Side-chain replacements in a nanobody designed against Taylorella ribonuclease P protein

Target, the ribonuclease P protein component from Taylorella: MLSNEESSFSKRVRLLNPSEFDQVFKKRMIKRGVFLTLHYSKNDFDYPRLGLVIAKKFFKKAVQRNAIKRILREEFRVRKLQLSSNDYVFRAHKALPPMTLTELKRITKTDVLDLFNRIERNDK

Starting nanobody, numbered sequentially along the chain: QVQLVESGGGSAQPGGSLRLSCAVSGSTSSIYRPGWFRQAPGKQRELVARIGRRRSEANYADSVKGRFTISRDNGWNTVYLQSNSLKPEDSAVYYCNVITLSPNSDDAYTYWGQGTQVTVSS

Backbone model:
Amino acid sequence: MLSNEESSFSKRVRLLNPSEFDQVFKKRMIKRGVFLTLHYSKNDFDYPRLGLVIAKKFFKKAVQRNAIKRILREEFRVRKLQLSSNDYVFRAHKALPPMTLTELKRITKTDVLDLFNRIERNDK
Amino acid sequence: QVQLVESGGGSAQPGGSLRLSCAVSGSTSSIYRPGWFRQAPGKQRELVARIGRRRSEANYADSVKGRFTISRDNGWNTVYLQSNSLKPEDSAVYYCNVITLSPNSDDAYTYWGQGTQVTVSS
Repeated sequence: MLSNEESSFSKRVRLLNPSEFDQVFKKRMIKRGVFLTLHYSKNDFDYPRLGLVIAKKFFKKAVQRNAIKRILREEFRVRKLQLSSNDYVFRAHKALPPMTLTELKRITKTDVLDLFNRIERNDK
Repeated sequence: QVQLVESGGGSAQPGGSLRLSCAVSGSTSSIYRPGWFRQAPGKQRELVARIGRRRSEANYADSVKGRFTISRDNGWNTVYLQSNSLKPEDSAVYYCNVITLSPNSDDAYTYWGQGTQVTVSS
């Protein structure tokens, strides 16, 4: 029997294992951006979770991949209290032309903001 | 870091009403979609209602739609369940539930109240 003295210890808003990613991908609920695709599906956790797939084949330098991931995590962090209880997976779907890290960050932020805005419009 | 205390349970006749309250104390700024669950003897605990931060984010079990209304105050200090047109099958222990999403980490926490009994005579 669960009691009010027992709180759940730390759960994570991150997808961790390949089967979790596969469950989201098979639903084929997607929004495509410039280089990111947002996959999403209802989950049974009653809170939103985030997954990231920024493949090395599209972004060879770790500094690029980490910059993209940091922006995605930050945009999820500031929105998560308002997101539906879906698993959300951002997946890079193509490489970008050579550019500075500053420009990569700008493009990434624009892309993720557009993708989240389109999800939020559909929820209304 | 939050604590939950339910009240407002009791007995009702069929067709009657009860208003359940959940007092929430502690750090309330990270609350994600508080809700009410219920559990009848011999049955699994089931979702009754959840309410979100946005106006259209209330969600109800099919069995209570149109009869129950979940609401909250602006400060998240109290979550209510207005339970109208009560039926004997609504008899259960009702539990308040809160999920919090840490603002600075990937952590989420689930909190439960002790429960309040609702009994609708047959």

All structures and effects described here were predicted by computation, and none was measured experimentally.

1. The first variant was Arg33→Met/Pro103→Gly. In CDR1, Arg33 grazed the target's Leu83, Ser84 and Ser85; in CDR3, the Pro103 backbone hydrogen-bonded to the target's Arg77. The pair was predicted to hurt binding severely, so the starting design remained the incumbent, or best so far. No reliable pose emerged, although glycine may have loosened the loop.

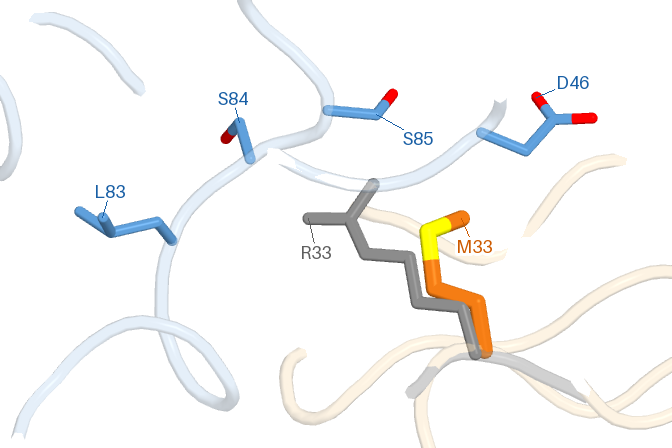
Arg33→Met beside the target's Asp46 and Leu83 to Ser85, with the old side chain gray, the new one orange and target residues blue. These views use one predicted model apiece and draw its polar contacts as dashes; the text goes by what most predictions agree on, which may be fewer bonds.

2. Asp107→Glu/Ala108→Val altered CDR3, where Asp107 rested on the target's Ser10, and Ala108 touched its Tyr47 and paired backbones with its Lys11. With these in place, predicted engagement improved, and the variant became the incumbent. Glu107 made little contact, but Val108 added packing against the target's Lys11 and Arg12, while binder residues 110 and 112 gained backbone bonds to the target's N-terminal segment. Valine favors extended backbones and may have steadied this pairing.

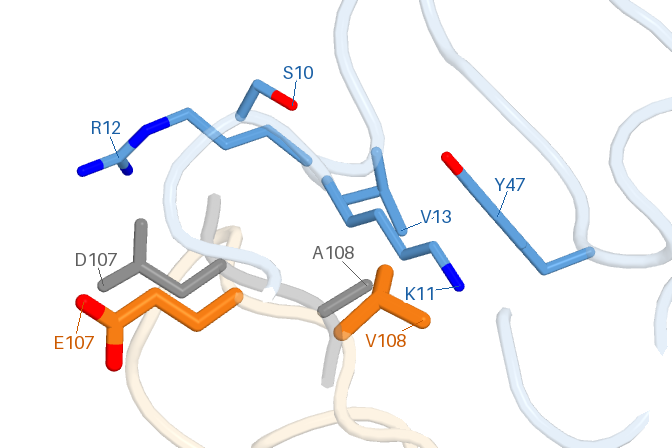
Asp107→Glu/Ala108→Val with the target's Ser10 to Val13 and Tyr47.

3. In Arg55→Asn/Ile99→Leu, CDR2 lost an arginine with no persistent contact, and CDR3 an isoleucine lying against the target's Asp46. Scoring suggested much poorer binding, and the pair was discarded. No dependable pose was found to explain why.

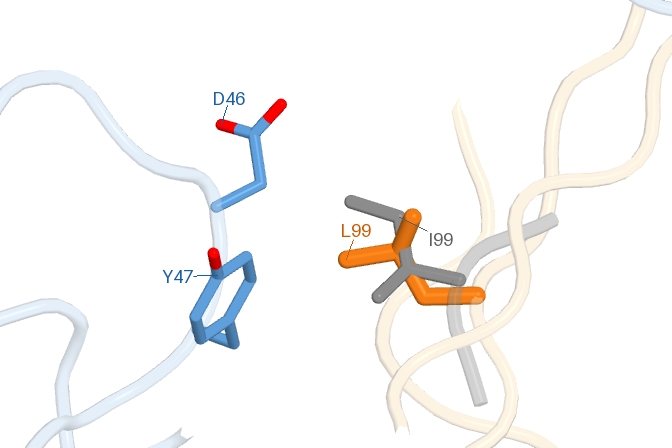
Ile99→Leu near the target's Asp46 and Tyr47.

4. Ile99→Asn/Val108→Ala replaced the same isoleucine and the valine lying against the target's Lys11, Arg12 and Tyr47. It was predicted to weaken binding greatly and was rejected. Asn99 hydrogen-bonded to the target's Asp46 backbone, but Ala108 retained only Tyr47, and the backbone bonds of binder residues 108, 110 and 112 disappeared. Smaller side chains probably supported this stretch less well.

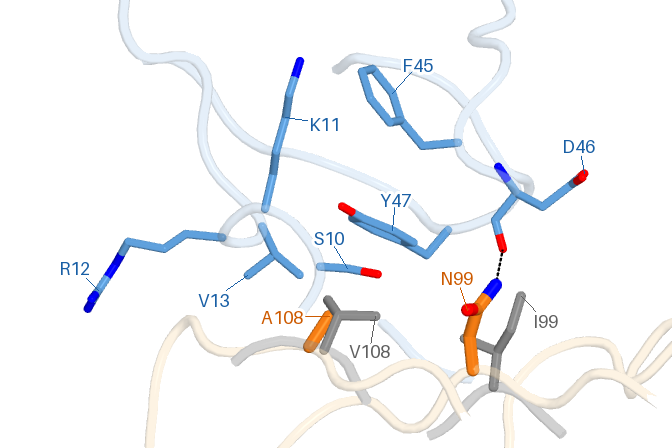
Ile99→Asn/Val108→Ala with the target's Ser10 to Val13 and Phe45 to Tyr47.

5. Arg54→Leu/Ile99→Tyr removed a CDR2 salt bridge to the target's Asp123, a hydrogen bond to its Gln82 backbone, and the isoleucine on its Asp46. Modelled engagement fell far below that of the incumbent, which was kept. No credible pose resulted; the lost charge or crowding by tyrosine could have contributed.

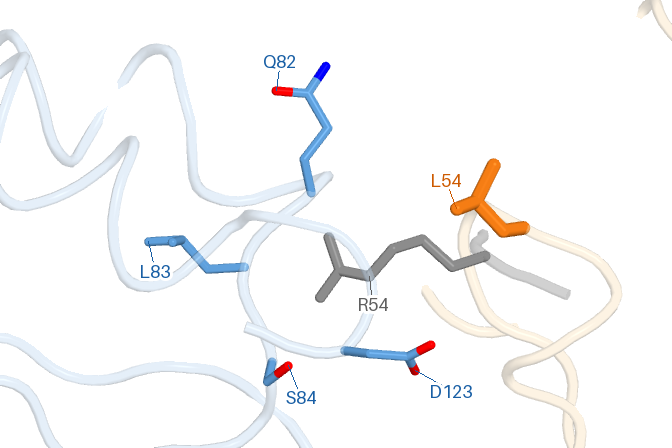
Arg54→Leu near the target's Gln82 to Ser84 and Asp123.

6. Leu101→Arg/Tyr111→Glu changed CDR3 residues that lay against the target's Pro48, Lys80 and Leu81, and its Asn4 and Glu5, respectively. Scoring indicated far poorer binding, and neither was retained. The pose was uncertain, but each replacement plausibly traded nonpolar packing for repulsion, arginine near the target's Lys80 and glutamate near its Glu5.

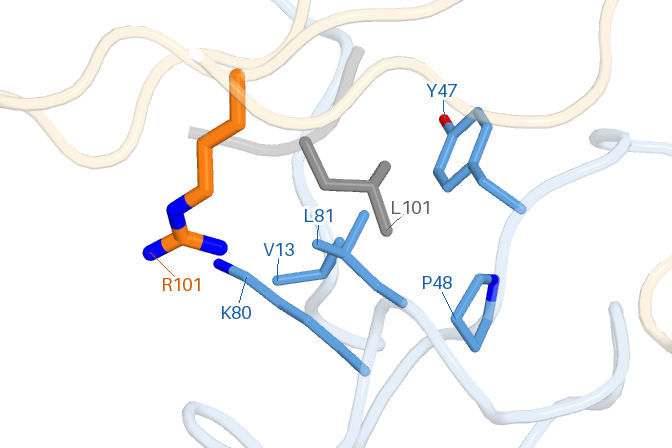
Leu101→Arg laid onto the earlier design's pose, with the target's Tyr47, Pro48, Lys80 and Leu81.

7. Pro103→Leu/Val108→Arg involved the proline bonded to the target's Arg77 and the valine against its Lys11, Arg12 and Tyr47. The predicted harm to binding was large, and the incumbent stood. Leu103 preserved the backbone bond. Arg108 hydrogen-bonded to the target's Ser10 and Tyr47 but lost the packing on Lys11 and Arg12, perhaps because a long cation suited these basic neighbors poorly.

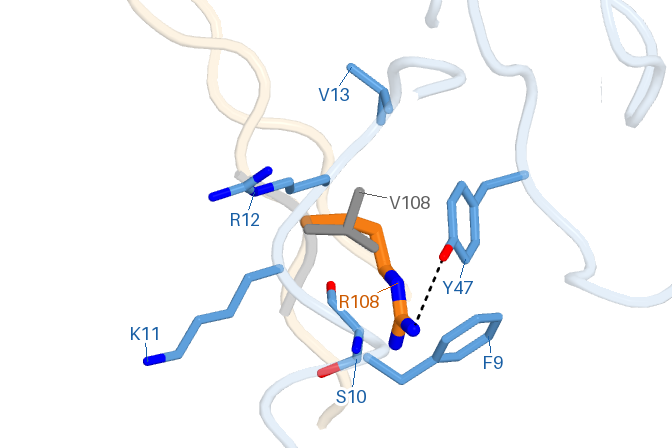
Val108→Arg with the target's Phe9 to Val13 and Tyr47.

8. Gly52→Tyr/Pro103→Leu combined a CDR2 position lacking steady contact with the proline bonded to the target's Arg77. The target was predicted to be engaged better, and this variant became the incumbent. Tyr52 packed against and hydrogen-bonded to the target's Asp46, while Leu103 kept the existing bond. The tyrosine probably filled vacant space, outweighing lost backbone bonds at binder residues 110 and 112, although its effect was not isolated.

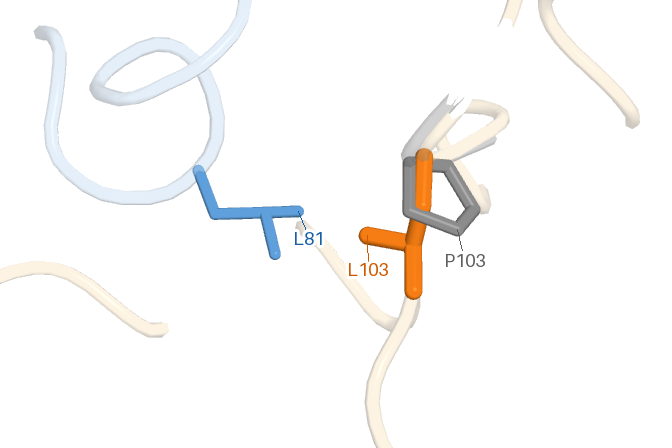
Pro103→Leu near the target's Leu81.

9. Arg33→Tyr/Ile99→Leu replaced an arginine now salt-bridged to the target's Asp46 and an isoleucine touching both Asp46 and Tyr47. Scoring pointed to much weaker binding, and the pair was dropped. No trustworthy pose remained. Loss of the charge pair was one possible cause, and leucine's different branching another.

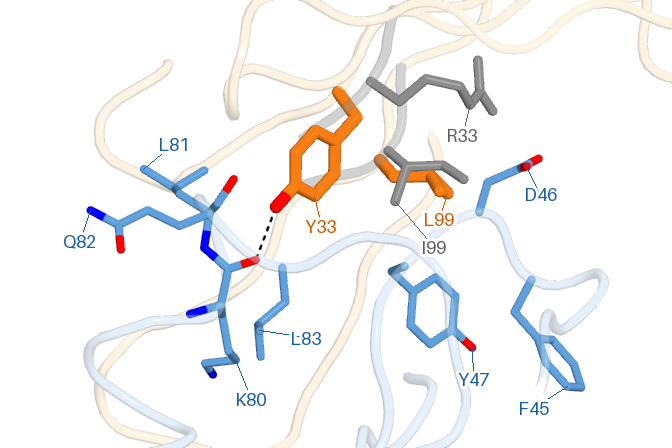
Arg33→Tyr/Ile99→Leu with the target's Phe45 to Tyr47 and Lys80 to Leu83.

10. In Arg54→Tyr/Asp106→Glu, the original arginine contacted the target's Gln82 and Asp123, and the CDR3 aspartate paired backbones with its Val13 and formed a salt bridge with its Arg14. Predicted binding was essentially unchanged, so the incumbent was retained. Glu106 added a salt bridge to the target's Arg12. Tyr54 packed on the target's Leu81 and Gln82 but gave up Asp123, and the binder's Tyr52 shifted from Asp46 to the target's Ser84 and Ser85. Gains and losses apparently cancelled.

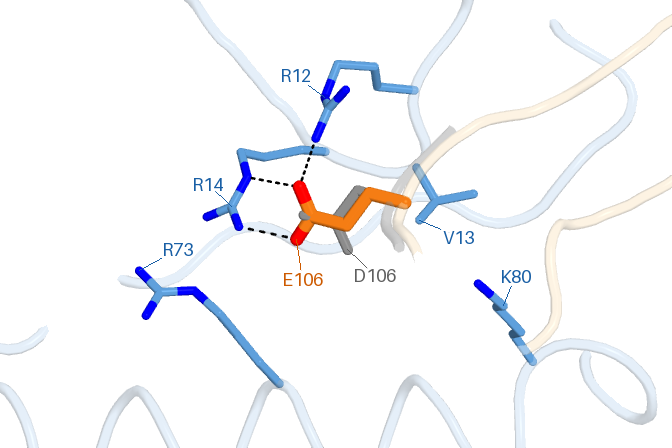
Asp106→Glu with the target's Arg12, Val13, Arg14, Arg73 and Lys80.

11. Tyr32→Lys/Ile99→Asn replaced the isoleucine on the target's Asp46 and Tyr47, and a CDR1 tyrosine that nestled against its Tyr47, Pro48 and Leu81 and hydrogen-bonded to its Leu83 and Ser85 backbones. Computed engagement was far worse than the incumbent's, and the variant was rejected. No reliable pose formed, possibly because polar side chains could not reproduce the nonpolar packing.

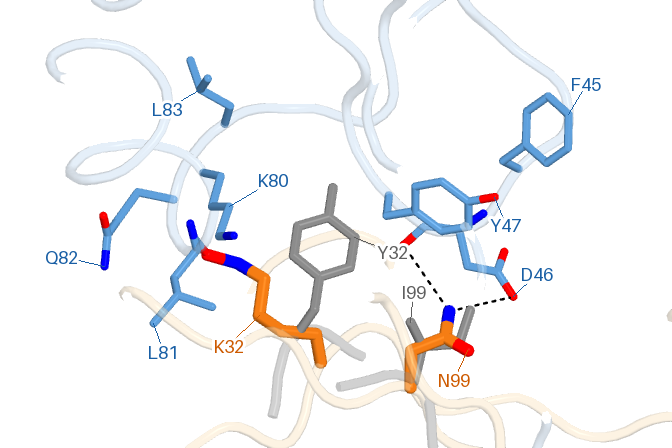
Tyr32→Lys/Ile99→Asn with the target's Phe45 to Tyr47 and Lys80 to Leu83.

12. Tyr32→Lys/Asn104→Glu paired removal of that tyrosine with a change at a CDR3 position lacking steady contact. Scoring again suggested much poorer binding, and the incumbent stayed. Lys32 retained only the target's Leu81, Glu104 found no partner, and the binder's Leu101 lost the target's Pro48. The missing ring and hydroxyl were the likelier cause.

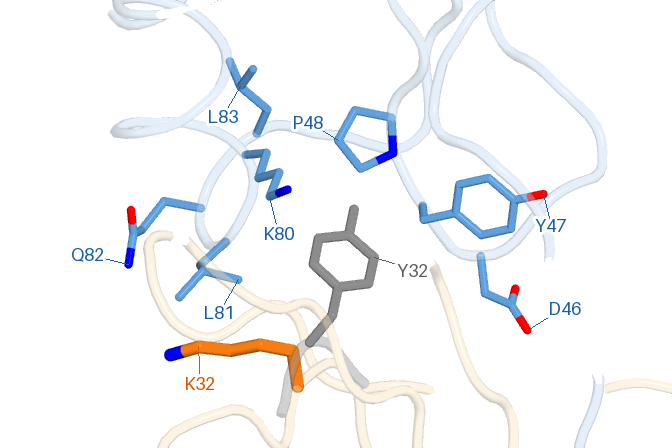
Tyr32→Lys with the target's Asp46 to Pro48 and Lys80 to Leu83.

13. Glu107→Val/Tyr109→Val concerned CDR3 residues that only brushed the target, the former at Lys11 and Arg12, the latter at Ser8. It was predicted to impair binding greatly and was discarded. Val109 packed on the target's Ser10, but the pose shifted, costing the binder's Tyr32 its hydrogen bonds and Arg33 its salt bridge. These lightly contacting residues may have helped position the loop.

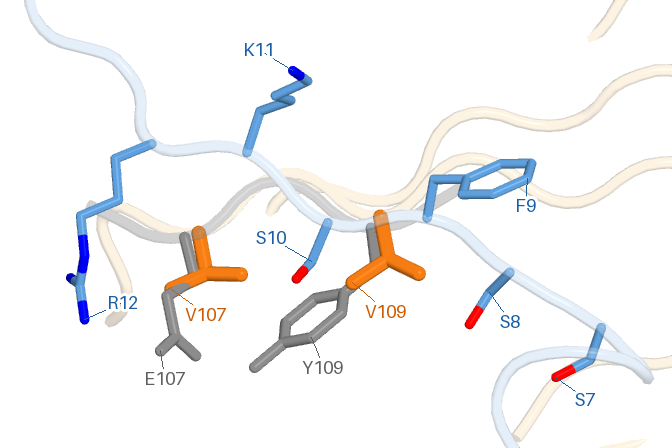
Glu107→Val/Tyr109→Val with the target's Ser7 to Arg12.

14. Arg53→Leu/Val108→Gln replaced a CDR2 arginine grazing the target's Leu81 and Gln82, and the valine against its Lys11 to Val13 and Tyr47. With both in place, modelled engagement was far worse, and the incumbent remained. No convincing pose was obtained, though the result fitted a preference for valine at position 108.

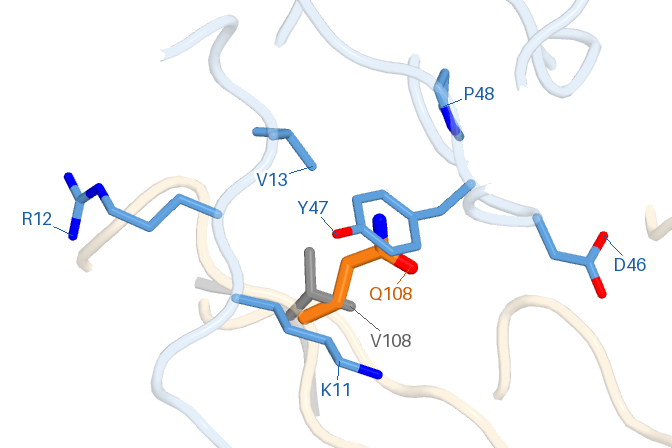
Val108→Gln laid onto the earlier design's pose, with the target's Lys11 to Val13 and Asp46 to Pro48.

15. Pro34→Ala/Glu57→Arg changed residues in CDR1 and CDR2, neither in steady contact with the target. Scoring suggested better binding, and the variant became the incumbent. Ala34 still made no contact, and Arg57 only grazed the target's Asp123. Elsewhere, the binder's Tyr32, Arg53 and Trp112 gained contacts with the target's Asp46, Leu81 and Glu6, respectively. Charge reversal near an aspartate, or a relaxed CDR1, may have helped indirectly.

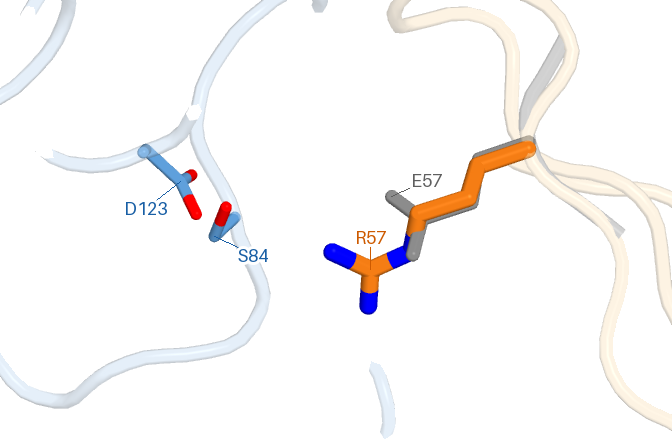
Glu57→Arg near the target's Ser84 and Asp123.

16. Ile31→Phe/Ser105→Val replaced a CDR1 isoleucine skimming the target's Leu81 and a CDR3 serine whose backbone hydrogen-bonded to its Lys80. The pair was predicted to hurt binding severely and was rejected. Both contacts survived, while the binder's Thr110 and Trp112 lost hydrogen bonds to the target's Lys11 and Glu6. The contacts did not clearly explain so large a decline.

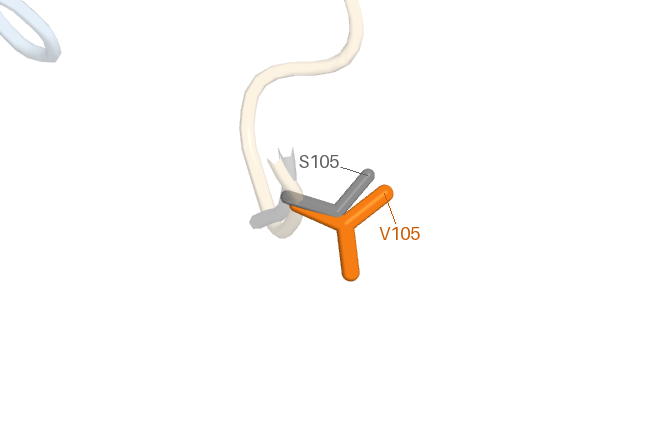
Ser105→Val, with no target residue close enough to be drawn.

The best design overall was variant 15, carrying Pro34→Ala/Gly52→Tyr/Glu57→Arg/Pro103→Leu/Asp107→Glu/Ala108→Val. Its interface was modelled with confidence, and its predicted binding far exceeded that of the starting design.

Final sequence: QVQLVESGGGSAQPGGSLRLSCAVSGSTSSIYRAGWFRQAPGKQRELVARIYRRRSRANYADSVKGRFTISRDNGWNTVYLQSNSLKPEDSAVYYCNVITLSLNSDEVYTYWGQGTQVTVSS

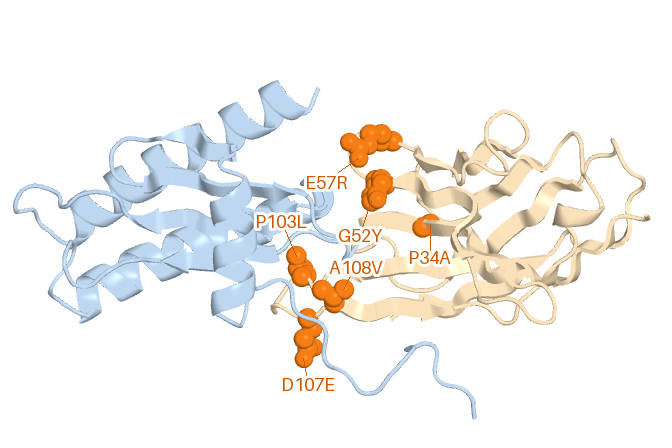
The final complex, with the target pale blue, the binder pale orange and side chains differing from the start as orange spheres.

Because replacements came in pairs, individual preferences remained inferences. The predictions favored surrounding the target's Asp46 with the binder's Arg33, Arg50, Tyr52 and Ile99, and covering the target's Tyr47, Pro48 and Leu81 with aromatic Tyr32 and aliphatic Leu101. Along the target's Lys11 to Arg14, they favored backbone pairing, a compact branched valine at binder position 108, and an acid at 106. Binder residues 102, 103 and 105 held the target's Arg77 and Lys80 through their backbones, while arginines at 54 and 57 appeared to suit the surface around its Asp123.

The predictions argued against charged side chains at binder positions 32 and 101, long polar ones at 108, and removal of Arg33 or Ile99. They also favored caution with lightly contacting residues, including Glu107 and Tyr109, whose joint replacement moved the whole pose.